The target is a bacterial HPt domain-containing protein.

Target sequence: MDLTGNNAGGHNVSKVESNVDFDELLERVGGDAEFLQELFDIFLEDSVNLLSEIKENIASGDNEALQRTAHKLKGSISNFVPTGPVFDAAKSLEFMGRENELDAADTGYQQLTEHLTDLHSTIKQYGDNLA

Starting minibinder sequence: SFEEILEFMAEVDVDDIFESAYELFGGDDEEAREILAAFKEDFRREQRELYEKNKGNKELLRAESALLHLRYFLRIAFRLSLYADEFFEFLRRR

Co-folded model of the target and the binder:
């Protein structure tokens, strides 16, 4: 019995993977799948760096840097996935930074890492299937 | 629509693309400035190549330039983590 995303024809077990509308994204680039893959590669690299910065912002207690870094990552995510768990996780960390309420930030970072890892896997799998 | 975006990109001044990105950062992010400078250098090289490849065919040159402008717009947005819709609207208002 599988309670995760069972009617979309995909075999992904992640909720985030069922939310990426690749057909819509491909339309935004005029059907140029090679260029869309370039944009994905930029995101894969930059989101890793932003996630690392978020960890450092939390460790240093720098709430203003946390707000700004989480805002950037939220923006990057919204270009692919404007709603859903990964977007909400980045938005939550941005809010914690803005309000200087960092008690839950370590937990928020772990959740963001999990959802971002799932998104990365979905994007990489899409690129592999185009080959 | 994609076609409407390309019509805008065919007429946009590419310096406005880079200046709009600069303004969205507030102008005091050295890493962003270096990234934009590198993109501008790459853009000018590709623009020269595009012109040489397509001189004598103004219709094709216009279409290919619009695509080049769109590609750099999106590269900038993704590399600098900008909200693409906000970036586009900011650019349109110039």
């Amino acid at each position: 019995m599988d309670l995760t995303g069972n009617n979309a024809g995909g075999h992904n077990v992640s909720k985030v993977e069922s939310n990426v509308d690749f057909d819509e994204l491909l339309e935004r680039v005029g059907g140029d799948a090679e260029f869309l893959q370039e944009l994905f590669d930029i995101f894969l690299e930059d989101s890793v760096n932003l996630l690392s910065e978020i960890k450092e912002n939390i460790a240093s207690g720098d709430n203003e840097a946390l707000q700004r870094t989480a805002h950037k990552l939220k923006g990057s995510i919204s270009n692919f996935v404007p709603t859903g768990p990964v977007f909400d996780a980045a938005k939550s960390l941005e809010f914690m930074g803005r309000e200087n309420e960092l008690d839950a930030a370590d937990t928020g970072y772990q959740q963001l890492t999990e959802h971002l890892t799932d998104l990365h896997s979905t994007i990489k799998q899409y690129g592999d299937n185009l080959a | 629509s994609f076609e409407e975006i390309l019509e805008f990109m065919a007429e946009v001044d590419v310096d406005d693309i880079f200046e709009s990105a600069y303004e969205l950062f507030g102008g005091d992010d050295e890493e962003a400035r270096e990234i934009l400078a590198a993109f501008k250098e790459d853009f000018r090289r590709e623009q020269r190549e595009l012109y040489e490849k397509n001189k004598g065919n103004k219709e094709l040159l216009r279409a290919e330039s619009a695509l080049l402008h769109l590609r750099y717009f999106l590269r900038i947005a993704f590399r600098l983590s900008l909200y693409a819709d906000e970036f586009f609207e900011f650019l349109r208002r110039r």

All structures and all gains or losses in binding described here come from computation, not measurement.

The first variant makes two edits in helix 4 of the starting binder, L74V and F78H, and gives a large predicted loss. Originally, L74 rests against target F35 and L39, and F78 against target L39, N79 and F80. The variant binds in a different modelled pose, where V74 keeps both partners but H78 meets only target I42. A shorter branch and a polar ring may suit this largely hydrophobic surface poorly. The starting design remains the template, the best design so far and the one on which edits are made.

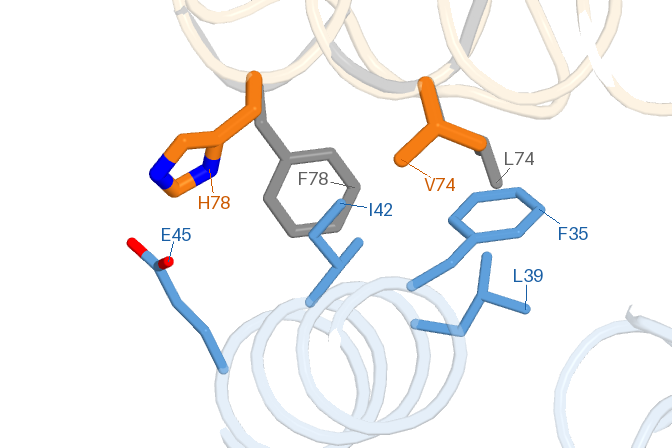
F78H and L74V near target F35, L39, I42 and E45, with the old binder laid onto the new pose, old side chains in gray, new ones in orange and target residues in blue. Each close-up shows one of several predicted models, with close polar atoms joined by dashes; the text counts only contacts that most of the models share.

With S81Q and L82E, in the loop after helix 4, the design is a far poorer predicted binder. In the template, S81 hydrogen-bonds to target S76 and the backbone of L82 to target N79. The variant cannot be placed reliably on the target, so whether the longer glutamine or the new charge is responsible is unknown.

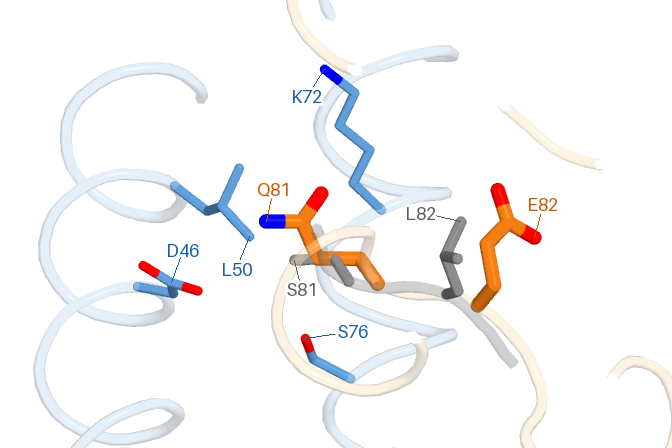
S81Q and L82E with target D46, L50, K72 and S76.

Pairing L82E with F2L, in helix 1, also underperforms badly in silico. The template's F2 ring lies against target R28 and G30, whereas the variant has no dependable pose. The shared L82E edit casts suspicion on a negative charge in this loop, but it is not tested alone.

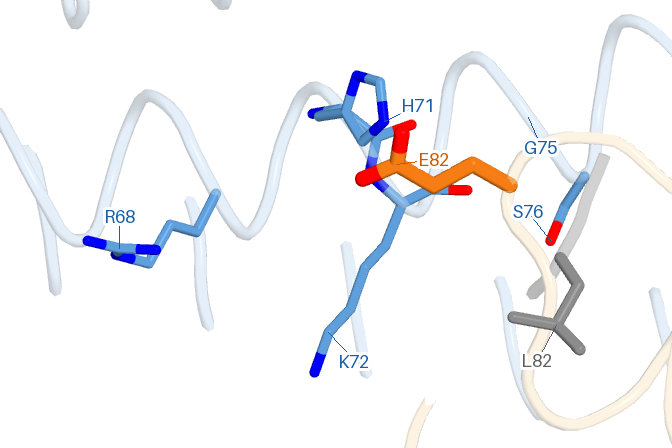
L82E near target R68, H71, K72, G75 and S76, with the variant laid onto the earlier design's pose.

L74V by itself produces a large predicted loss. Leucine's packing against target F35 and L39 gives way to an uncertain binding mode. Valine is shorter and, being branched next to the backbone, less comfortable in a helix, so hydrophobicity alone seems insufficient here.

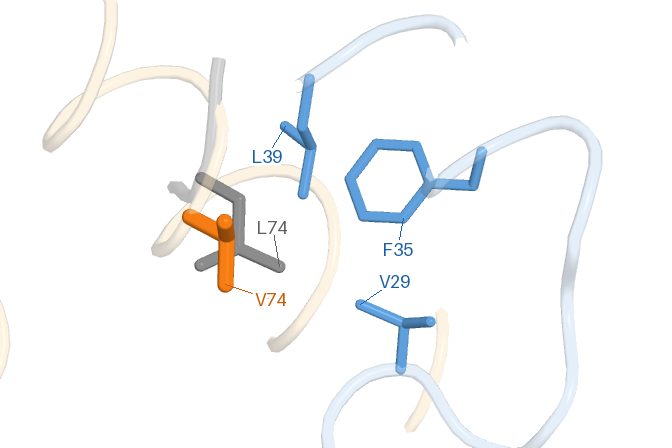
L74V with target V29, F35 and L39.

Combining L74V with F78Y yields a much poorer predicted binder. Both original side chains touch target L39, but no trustworthy complex emerges for their replacements. Since L74V is damaging on its own, this says little about the added tyrosine hydroxyl.

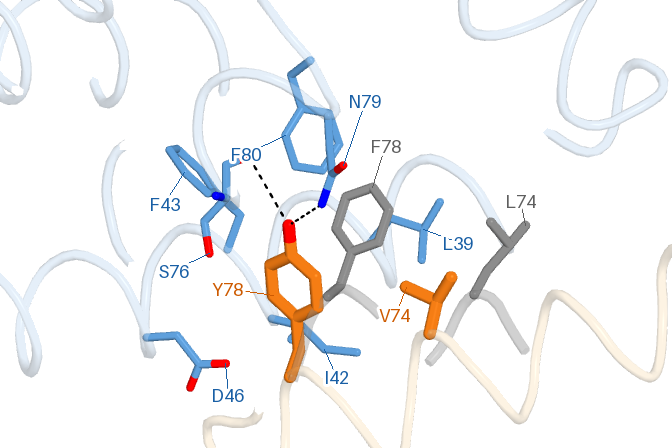
F78Y and L74V with target L39, I42, F43, D46, S76, N79 and F80.

The single edit F78L brings a predicted gain. Leucine contacts the same target residues as phenylalanine did: L39, N79 and F80. The partners therefore do not explain the gain, although a flexible aliphatic group may fit among them more easily than a flat ring. F78L enters the template.

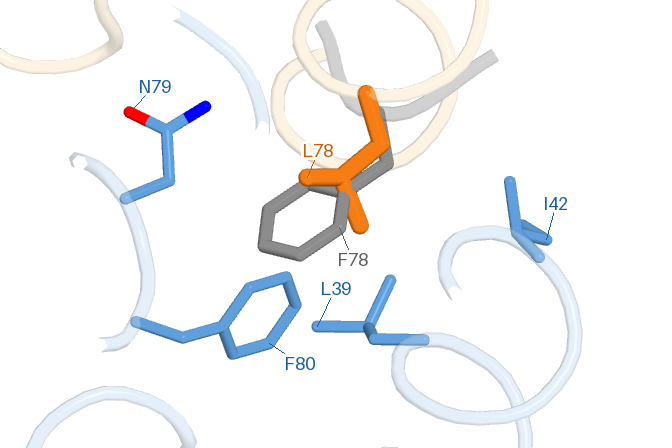
F78L with target L39, I42, N79 and F80.

D29P, in binder helix 3, outperforms the new template in silico. Neither aspartate nor proline makes a lasting contact with the target. Elsewhere, binder Y83 loses its hydrogen bond to the backbone of target H71 and its packing against target H71 and K74. Proline may help indirectly by restricting the binder's backbone, but the contacts offer no clear reason. D29P is carried forward.

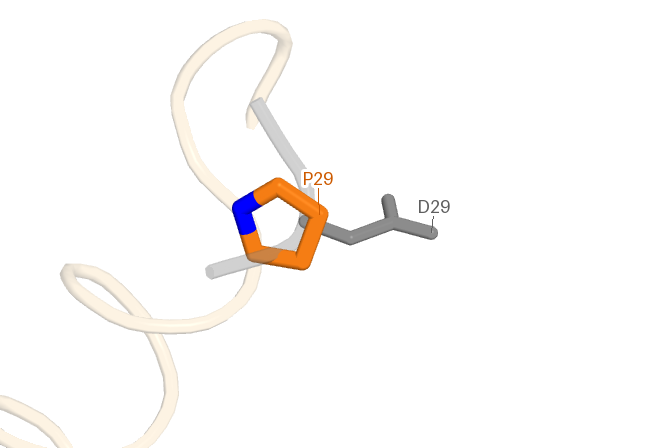
D29P, with no target residue close enough to be drawn.

Introducing two lysines, F2K and R79K, causes a large predicted loss. In the current template F2 spans target R28, V29 and G30, while K2 merely grazes target E27. In helix 4, R79 only brushes target I42 and D46, and K79 forms a salt bridge with that aspartate. The new ion pair plausibly fails to make up for the lost aromatic packing, though the two edits are not separated.

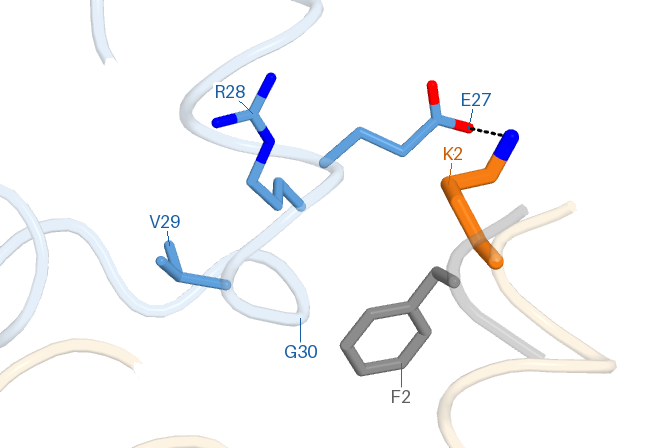
F2K with target E27, R28, V29 and G30.

The loop edit Y83P leaves predicted binding about the same. Tyrosine leans on target S78, proline instead on target G75, and a salt bridge appears between binder E31 and target K72. Either the aromatic ring is dispensable or the new contacts offset its removal. The template keeps Y83.

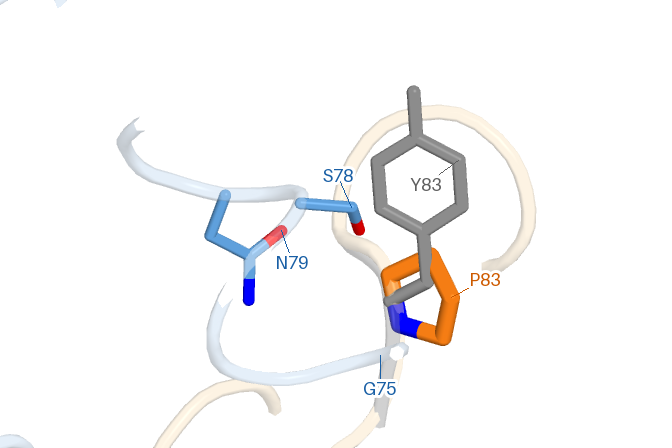
Y83P with target G75, S78 and N79.

A variant carrying G26I, in the loop before helix 3, and L70H, in helix 4, is a better predicted binder. G26 has no steady partner, but I26 packs against target R68, H71 and K72 and makes a backbone hydrogen bond to that lysine. Arginine and lysine have long hydrocarbon stems beneath their charged tips, which can accommodate a nonpolar neighbour. H70 replaces leucine's glancing contact with target R28 with a hydrogen bond to that residue's backbone, and binder S81 gains a hydrogen bond to target D46. Either edit could contribute, and both join the template.

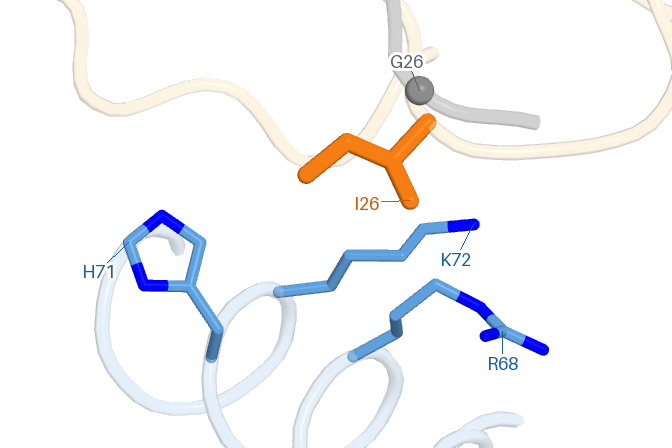
G26I with target R68, H71 and K72.

Trimming two leucines, with L78A and L82A, leads to a large predicted loss. L78 reaches target L39, I42, N79 and F80, of which A78 retains only I42. A82 preserves the hydrogen bond to target N79, as a backbone interaction can, but binder S81 loses its bond to target D46. The reduced packing at position 78 is the likelier cause, although L82A may share in it.

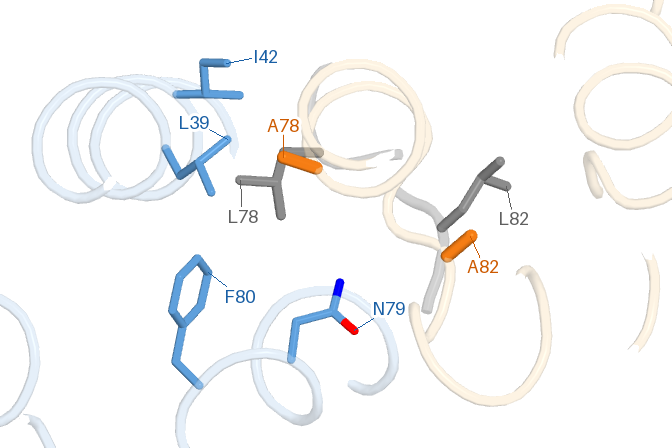
L78A and L82A with target L39, I42, N79 and F80.

L74W performs on a par with the template in silico. Tryptophan keeps leucine's contacts with target F35 and L39 and extends to target R28 and N79. The site thus appears to tolerate a larger side chain much better than the smaller valine, yet the extra contact earns no evident benefit. L74 stays.

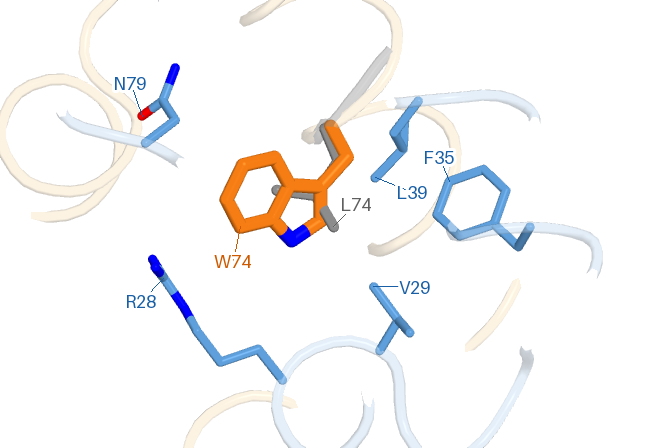
L74W with target R28, V29, F35, L39 and N79.

R71I, in helix 4, makes a far poorer predicted binder. The arginine lies against target F35, and with isoleucine the model finds no convincing placement. An aromatic partner need not favor a purely hydrophobic residue: arginine's reach and flat guanidinium group may serve the ring in ways a short, branched side chain cannot.

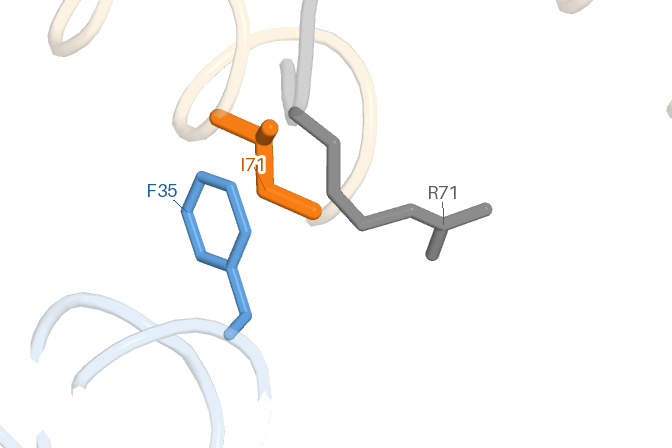
R71I with target F35.

Together, F2I and I26S underperform by a wide margin in silico. I2 holds on to target R28 but gives up V29 and G30. S26 only skims target R68, without isoleucine's packing or its backbone bond to target K72. Binder Y83 regains contacts with target H71 and G75, while binder L78 loses target I42 and binder S81 loses target D46. Both edits shrink a contact patch, so neither can take sole blame.

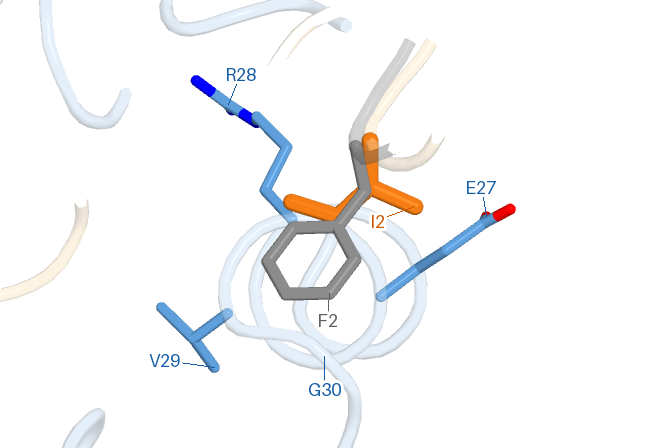
F2I with target E27, R28, V29 and G30.

The reversion I26G results in a large predicted loss. Without the side chain that covers target R68, H71 and K72, the binder has no well-defined pose, even though its H70 remains. This isolates I26 as important to the template, probably through its packing and perhaps because glycine loosens the loop.

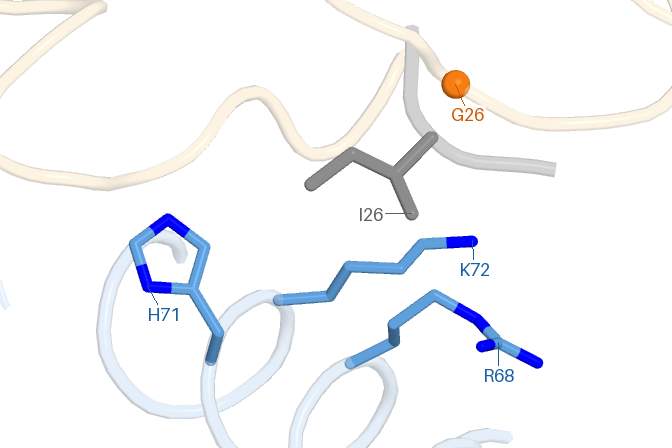
I26G near target R68, H71 and K72, with the variant laid onto the earlier design's pose.

With R79Y, in helix 4, the variant is a much poorer predicted binder. R79 makes only marginal contact with target I42 and D46, yet the tyrosine variant cannot be positioned with any certainty. Such light contacts do not account for the result, though a flexible positive residue may suit the neighbourhood of that aspartate better than a bulky ring.

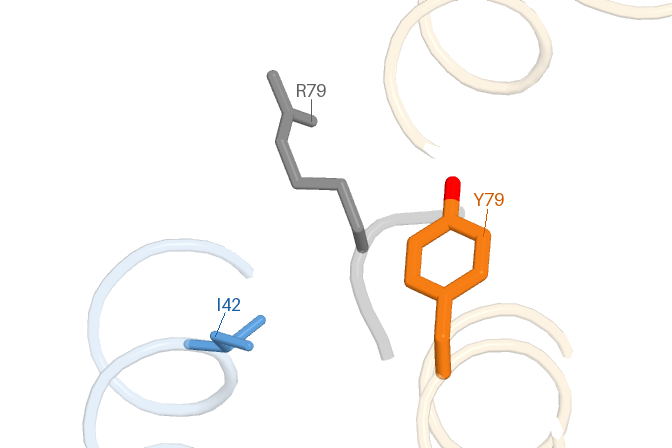
R79Y near target I42, with the variant laid onto the earlier design's pose.

The best design overall carries G26I, D29P, L70H and F78L. It is a far better predicted binder than the starting design, and its interface is modelled with confidence.

Final sequence: SFEEILEFMAEVDVDDIFESAYELFIGDPEEAREILAAFKEDFRREQRELYEKNKGNKELLRAESALLHHRYFLRIALRLSLYADEFFEFLRRR

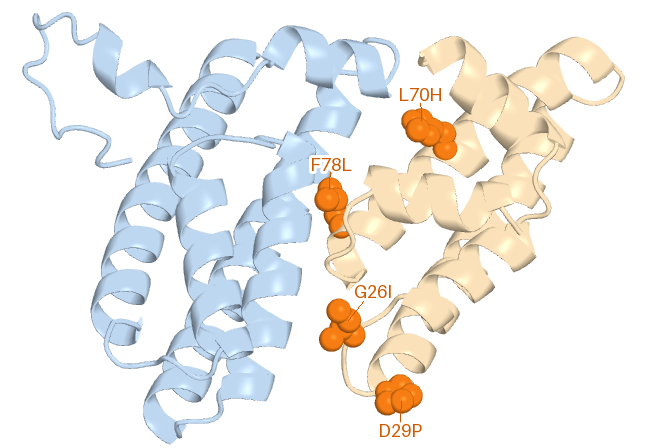
The whole final complex, with the target in pale blue, the binder in pale orange and the side chains that differ from the start as orange spheres.

For this target, the predictions favor a binder helix that covers the hydrophobic surface formed by target F35, L39, I42 and F80. Leucine suits binder positions 74 and 78, with tryptophan tolerated at 74. Binder R71 and R75 both lie against target F35, and R75 also pairs with target E38. Around this core, the favored design sets I26 against target R68, H71 and K72, and an aromatic F2 across target R28 to G30. Hydrogen bonds run from binder H70 to the backbone of target R28, from binder S81 to target D46, and from the backbone of binder L82 and A84 to target N79. Binder P29 is favored without a steady contact, and position 83 accepts tyrosine or proline.

The predictions argue against valine at binder position 74, isoleucine at 71, glycine at 26 and tyrosine at 79. With less certainty, because the edits come in pairs, they also disfavor replacing F2, serine at 26, alanine or histidine at 78, and glutamate at 82.